How does a small protein grip a surface where positive charges, hydroxyl groups and exposed hydrocarbon lie side by side? This site, on an NlpC/P60 domain-containing protein from Rhodothermales, mixes arginines and a lysine with serines, leucines and a tyrosine, many of them on loops.

The target sequence: MLHRRLFPAVLPAALLLLATGCGTTRPALDGIPAGTPPADVAALQAEVDRWLGTPHRLGGLDHRGVDCSGFVFRVYQAVYGLDLPRVTEAQVRVGAEVPPHALQPGDLVFFRLSRKSRHVGIYLHDGAFAHASSSRGVMISRLDEPYWQRRYWTARRLLPAAPAPLASDDPPPPTRRSGW

The starting design, a 74-residue minibinder: MIITVFSIEFKSGEEVEVTLKEAIEILKKYKAKELETIVQSVFDGEAWMPALDEEINGENKQSIIEKLEELLAQ

Co-folded model of the target and the binder:
Amino acid sequence: MLHRRLFPAVLPAALLLLATGCGTTRPALDGIPAGTPPADVAALQAEVDRWLGTPHRLGGLDHRGVDCSGFVFRVYQAVYGLDLPRVTEAQVRVGAEVPPHALQPGDLVFFRLSRKSRHVGIYLHDGAFAHASSSRGVMISRLDEPYWQRRYWTARRLLPAAPAPLASDDPPPPTRRSGW
Amino acid sequence: MIITVFSIEFKSGEEVEVTLKEAIEILKKYKAKELETIVQSVFDGEAWMPALDEEINGENKQSIIEKLEELLAQ
Repeated sequence: MLHRRLFPAVLPAALLLLATGCGTTRPALDGIPAGTPPADVAALQAEVDRWLGTPHRLGGLDHRGVDCSGFVFRVYQAVYGLDLPRVTEAQVRVGAEVPPHALQPGDLVFFRLSRKSRHVGIYLHDGAFAHASSSRGVMISRLDEPYWQRRYWTARRLLPAAPAPLASDDPPPPTRRSGW
Repeated sequence: MIITVFSIEFKSGEEVEVTLKEAIEILKKYKAKELETIVQSVFDGEAWMPALDEEINGENKQSIIEKLEELLAQ
């Protein structure tokens, strides 16, 4: 048996630990604030850039070949130190649901390709997302393309809060982790 | 334990799940303007994963057929 089963409580510790809020006794997971810190955005973009052009391979997890859930698994591990579930059907159930108008860098975006197959990517900015396309390898696509628009399912946020949107002259709030 | 199916969506919105050989037959039978997408779904014993997903149009339909014929020959 080569597969790893996800436990029913499959991500509670990893996600909860990473979602702890600064200055509270409780994790800030239920109060997801706006945005991702700028350092984390740059790190996300740099990691995605390293993967661009990687061919698709079912079950793949490296730069010789990767599948859609494997790509996001590796990017999240490298950039955020988070271990996502390995398969798309489990990935879609973690974190907090995000409406399309509130998408931010690092949010996972999910699609229904067929009755059986699901697809996942990582939102970047301005309607762009990175994903491992089965036909074209790791690439950047746009949510407003009719193909992706028709297949859009949901989005999930697992990352901690970005600086709060306050008065224009206020400095951004500190992040929980420096350099995130 | 590996199971493969192909899903073809028509412009009408109808979706059929078929074998590799049947997918080739459908692609040859229908004009590109009647077809929307083809998705190869693979079950590895735990989950279904997409292996091929393409929009079908007049420029790529023949190349998709050739890819599937290569898979059939393996």

All structures and outcomes here are computed rather than measured, with each effect judged by comparing predicted interfaces. Every mutant is made from, and compared with, the working design, meaning the best one so far.

Problem: What happens with proline in place of Glu36, on the binder's third strand?

Solution: Predicted affinity falls. Glu36 lies against the target's Arg150 and forms a salt bridge with it, whereas the mutant cannot be placed reliably. Proline has neither a charge nor a backbone NH, so it may cost both the ion pair and the regularity of the strand. Glu36 stays.

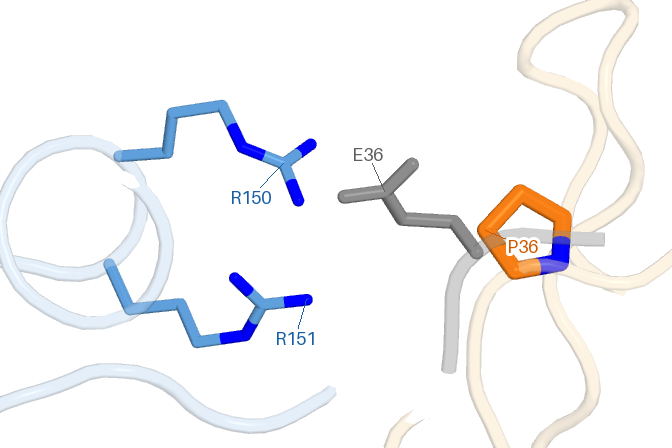
Proline (orange) in place of binder Glu36 (gray), with target Arg150 and Arg151 in blue. Only one of the repeated predictions is pictured each time, with dashes for its possible hydrogen bonds; the text follows the consensus of the predictions, so the two can differ.

Problem: What about threonine in place of Pro50, on the binder's fourth strand?

Solution: This mutation is predicted to be beneficial. Proline rests against target Leu113 and Ser117. Threonine keeps both contacts and adds hydrogen bonds to Ser117 and the backbone of target Arg118. The gain plausibly comes from adding polar partners without giving up packing, and threonine also suits a strand. Thr50 enters the working design.

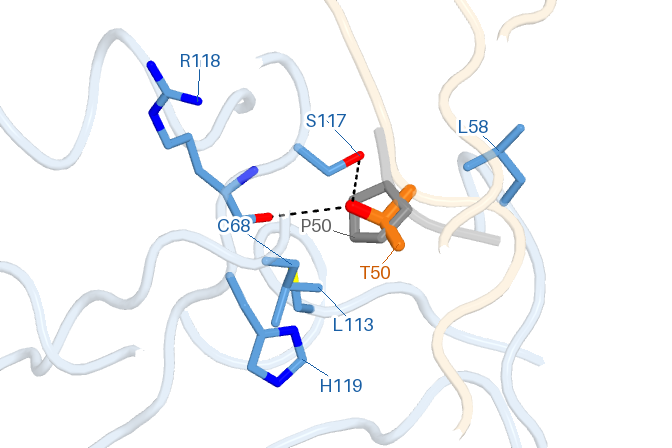
Threonine in place of binder Pro50, with target Leu113, Ser117 and Arg118 among its neighbours.

Problem: How does phenylalanine fare in place of Val42, on the binder's third strand?

Solution: Predicted affinity is much lower. Valine makes a hydrophobic contact with Leu58 on a target loop, while the mutant has no dependable binding geometry. Phenylalanine is hydrophobic too, so the likely difficulty is fitting its ring. Val42 is kept.

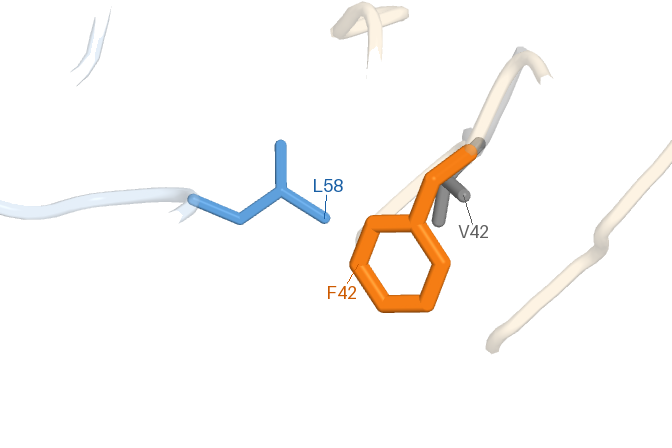
Phenylalanine in place of binder Val42, beside target Leu58.

Problem: What follows from leucine in place of Ala51, on the binder's fourth strand?

Solution: Predicted affinity falls sharply. In the working design, alanine's methyl group also touches target Leu58. Where the new leucine would sit is uncertain, but its extra carbons may crowd a closely fitted patch. Alanine remains.

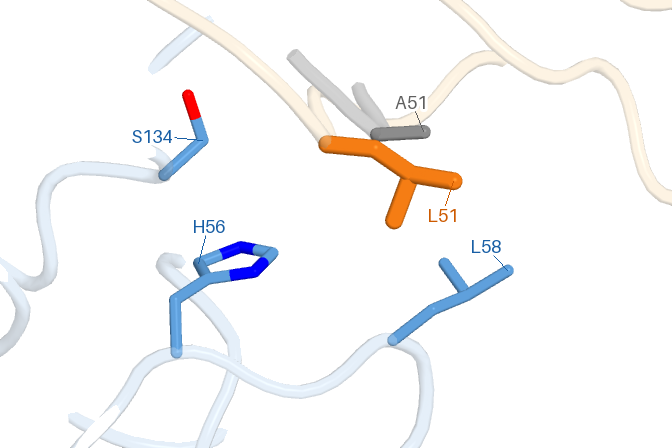
Leucine in place of binder Ala51, with target His56, Leu58 and Ser134.

Problem: And leucine in place of Met49, on the same binder strand?

Solution: The mutation is predicted to be strongly deleterious. Met49 is another partner of target Leu58, and no convincing complex emerges for the mutant. Leucine has a similar volume but is shorter and branched, which suggests that methionine's reach or flexibility matters. Met49 stays.

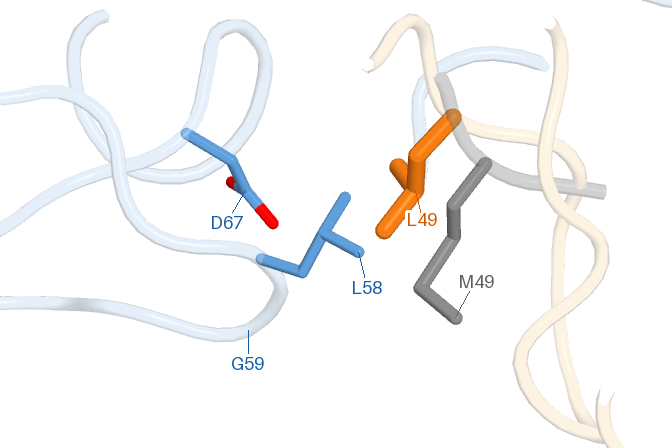
Leucine in place of binder Met49, with target Leu58, Gly59 and Asp67.

Problem: What does valine do in place of the binder's Ala51?

Solution: Predicted affinity is far lower. Alanine's contact with target Leu58 gives way to an uncertain placement. Valine is smaller than leucine and favors strands, yet both fare badly, so there may be room for little more than a methyl group. Ala51 is retained.

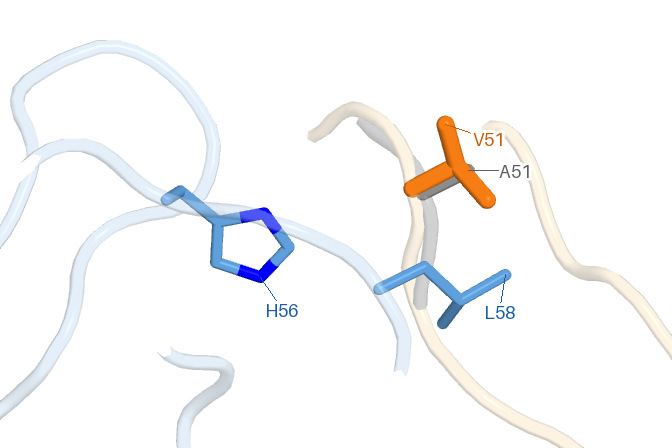
Valine in place of binder Ala51, near target His56 and Leu58.

Problem: What is the effect of methionine in place of Leu52, on the binder's fourth strand?

Solution: Predicted affinity rises. Both side chains only graze target Ser134, and the mutant loses a contact between binder Glu54 and target Ser135. The contacts do not explain the gain. Met52 joins Thr50 in the working design.

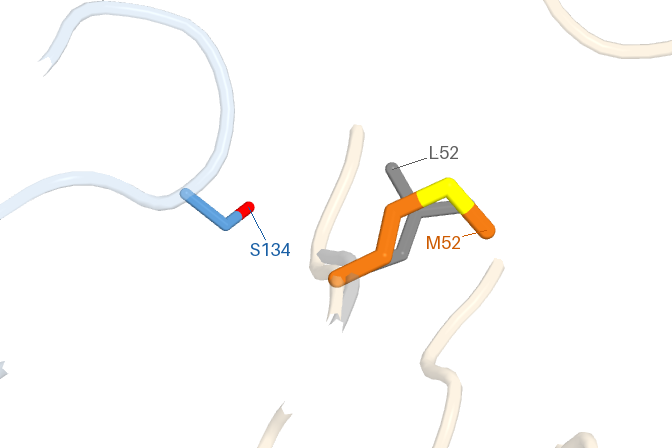
Methionine in place of binder Leu52, next to target Ser134.

Problem: How does the binder respond to valine in place of Ile8, on its first strand?

Solution: Predicted affinity falls steeply. Ile8 has no consistent contact with the target, yet removing a single carbon leaves the complex poorly defined. Interface contacts offer no explanation, though packing within the binder might be disturbed. Ile8 is kept.

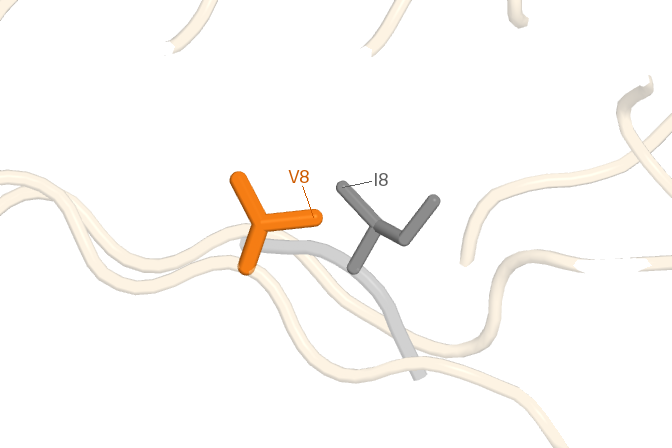
Valine in place of binder Ile8, with no target residue close enough to draw.

Problem: What comes of isoleucine in place of the binder's Met49?

Solution: This mutant has much lower predicted affinity. Methionine lies against target Leu58, but isoleucine's contacts cannot be assigned with confidence. Both branched replacements fare poorly, strengthening the inference that the patch suits a slender, flexible chain. The working design keeps methionine.

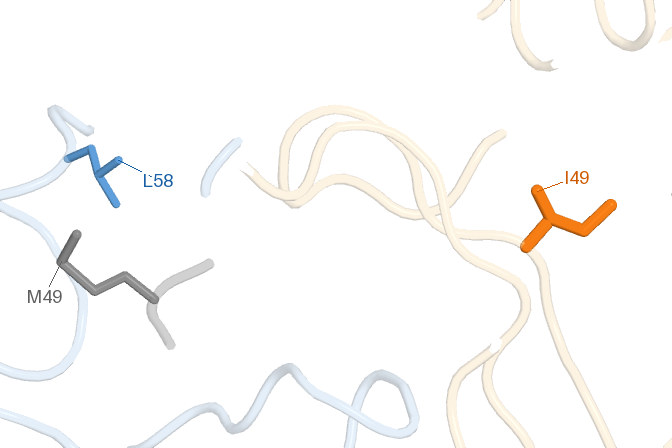
Isoleucine in place of binder Met49, laid onto the earlier design's pose beside target Leu58.

Problem: What about leucine in place of Glu17, on the binder's second strand?

Solution: A strongly deleterious effect is predicted. Glutamate lies along target Lys116 and pairs with its charge, while the mutant's position is unresolved. Leucine could cover the lysine's hydrocarbon stem but cannot form a salt bridge, which probably accounts for the loss. Glu17 remains.

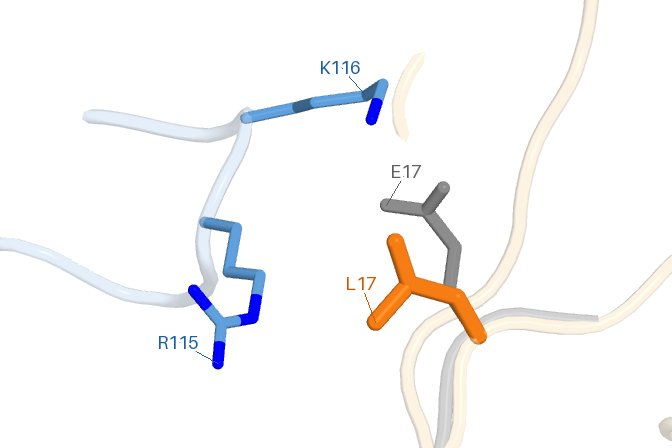
Leucine in place of binder Glu17, overlaid on the earlier design's pose with target Arg115 and Lys116.

Problem: What happens with phenylalanine in place of Val39, on the binder's third strand?

Solution: Predicted affinity falls a long way. Valine nestles against Leu113 and Ser114 of a target loop, and the mutant finds no reliable fit. As at binder position 42, an aromatic ring may be too bulky. Val39 stays.

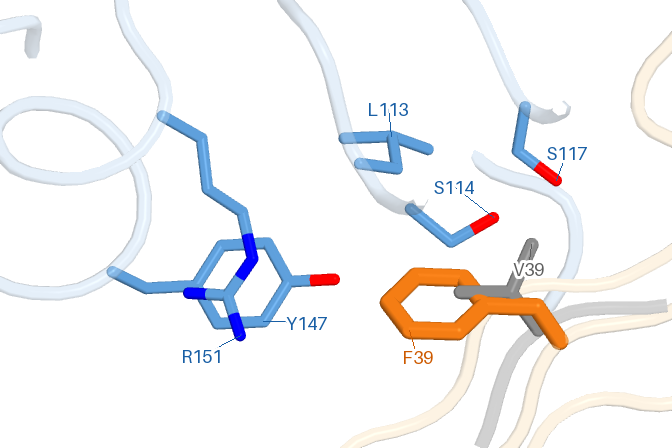
Phenylalanine in place of binder Val39, with target Leu113, Ser114, Ser117, Tyr147 and Arg151.

Problem: How does alanine fare in place of Val5, on the binder's first strand?

Solution: It is predicted to be highly deleterious. Val5 touches target Lys116, whereas the mutant's arrangement is uncertain. Alanine may be too short to support the lysine's stem while binder Glu17 meets its charged tip. Val5 is retained.

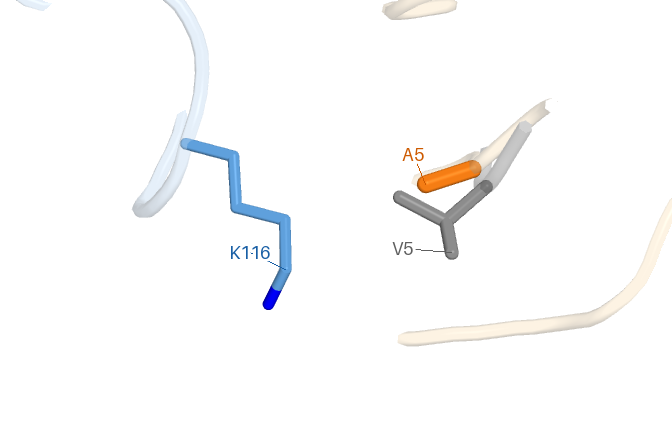
Alanine in place of binder Val5, superimposed on the earlier design's pose near target Lys116.

Problem: What follows from tyrosine in place of Phe6, also on the binder's first strand?

Solution: Predicted affinity is higher. Neither ring makes a lasting contact with the target, so the contacts leave this unexplained. The added hydroxyl might act through the binder's own structure. Tyr6 is carried forward with Thr50 and Met52.

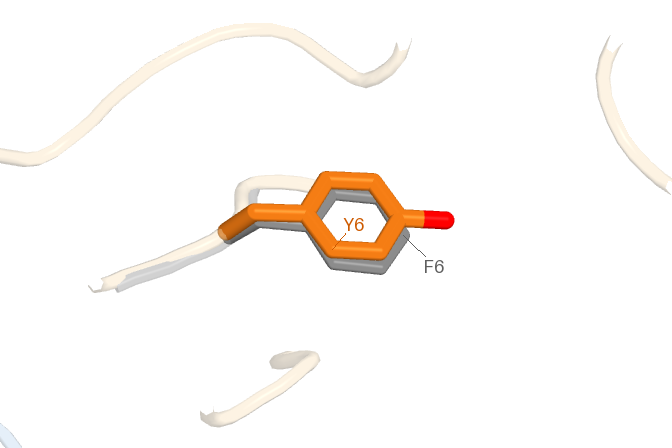
Tyrosine in place of binder Phe6, with no target residue near enough to show.

Problem: What does lysine do in place of Glu59, in a binder loop?

Solution: Predicted affinity is far lower. Glu59 has no steady partner on the target, and the mutant cannot be positioned with confidence. Reversing a charge could weaken long-range attraction to this basic site or unsettle the binder, but no contact establishes either. Glu59 stays.

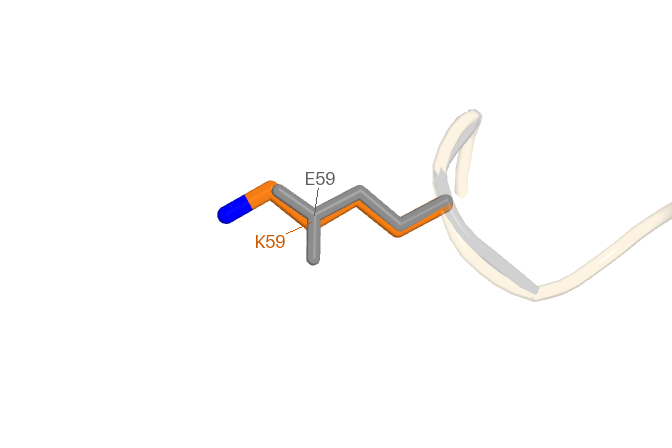
Lysine in place of binder Glu59, laid onto the earlier design's pose, with no target residue in drawing range.

Problem: What is the effect of arginine in place of Asp53, on the binder's fourth strand?

Solution: The mutation is predicted to be severely deleterious. Asp53 touches target Leu113 and hydrogen-bonds to target Ser134 and Tyr147, while its backbone also bonds to Ser134. The mutant yields no trustworthy complex. Arginine is probably too long for this network, and it brings positive charge toward a basic surface. Asp53 is kept.

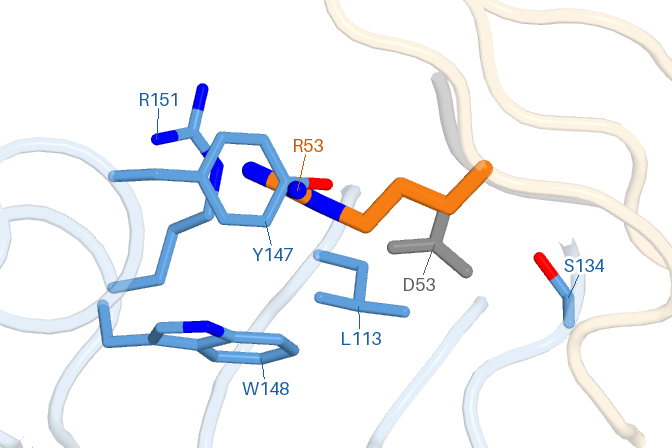
Arginine in place of binder Asp53, overlaid on the earlier design's pose with target Leu113, Ser134, Tyr147, Trp148 and Arg151.

The best design overall carries tyrosine in place of Phe6, threonine in place of Pro50 and methionine in place of Leu52. Its predicted affinity is much higher than the starting design's, and its interface is modelled with confidence.

Its sequence: MIITVYSIEFKSGEEVEVTLKEAIEILKKYKAKELETIVQSVFDGEAWMTAMDEEINGENKQSIIEKLEELLAQ

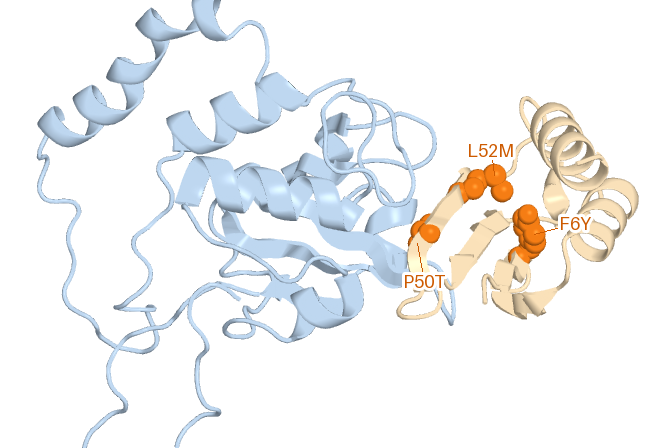
The final complex, with the target pale blue, the binder pale orange and the side chains that differ from the start as orange spheres.

What, then, does this target want? The predictions favor acidic binder residues facing its positive charges: Glu17 at Lys116, Glu36 at Arg150, and the untested Glu9 at Arg150 and Arg151. They also favor short hydrogen-bonding residues on the binder's fourth strand, with Thr50 meeting target Ser117 and Arg118, and Asp53 meeting target Ser134 and Tyr147.

Hydrophobic contacts appear to need a close match in size and shape. Target Leu58 is best served by compact Val42, unbranched Met49 and tiny Ala51, target Leu113 by Val39, and target Lys116 by Val5. Away from the main contacts, the predictions prefer Tyr6, Ile8, Met52 and Glu59 in the binder, for reasons that remain unclear. They disfavor enlarging the snug side chains, branching at position 49, trimming Val5 or Ile8, and removing or reversing the negative charges tested.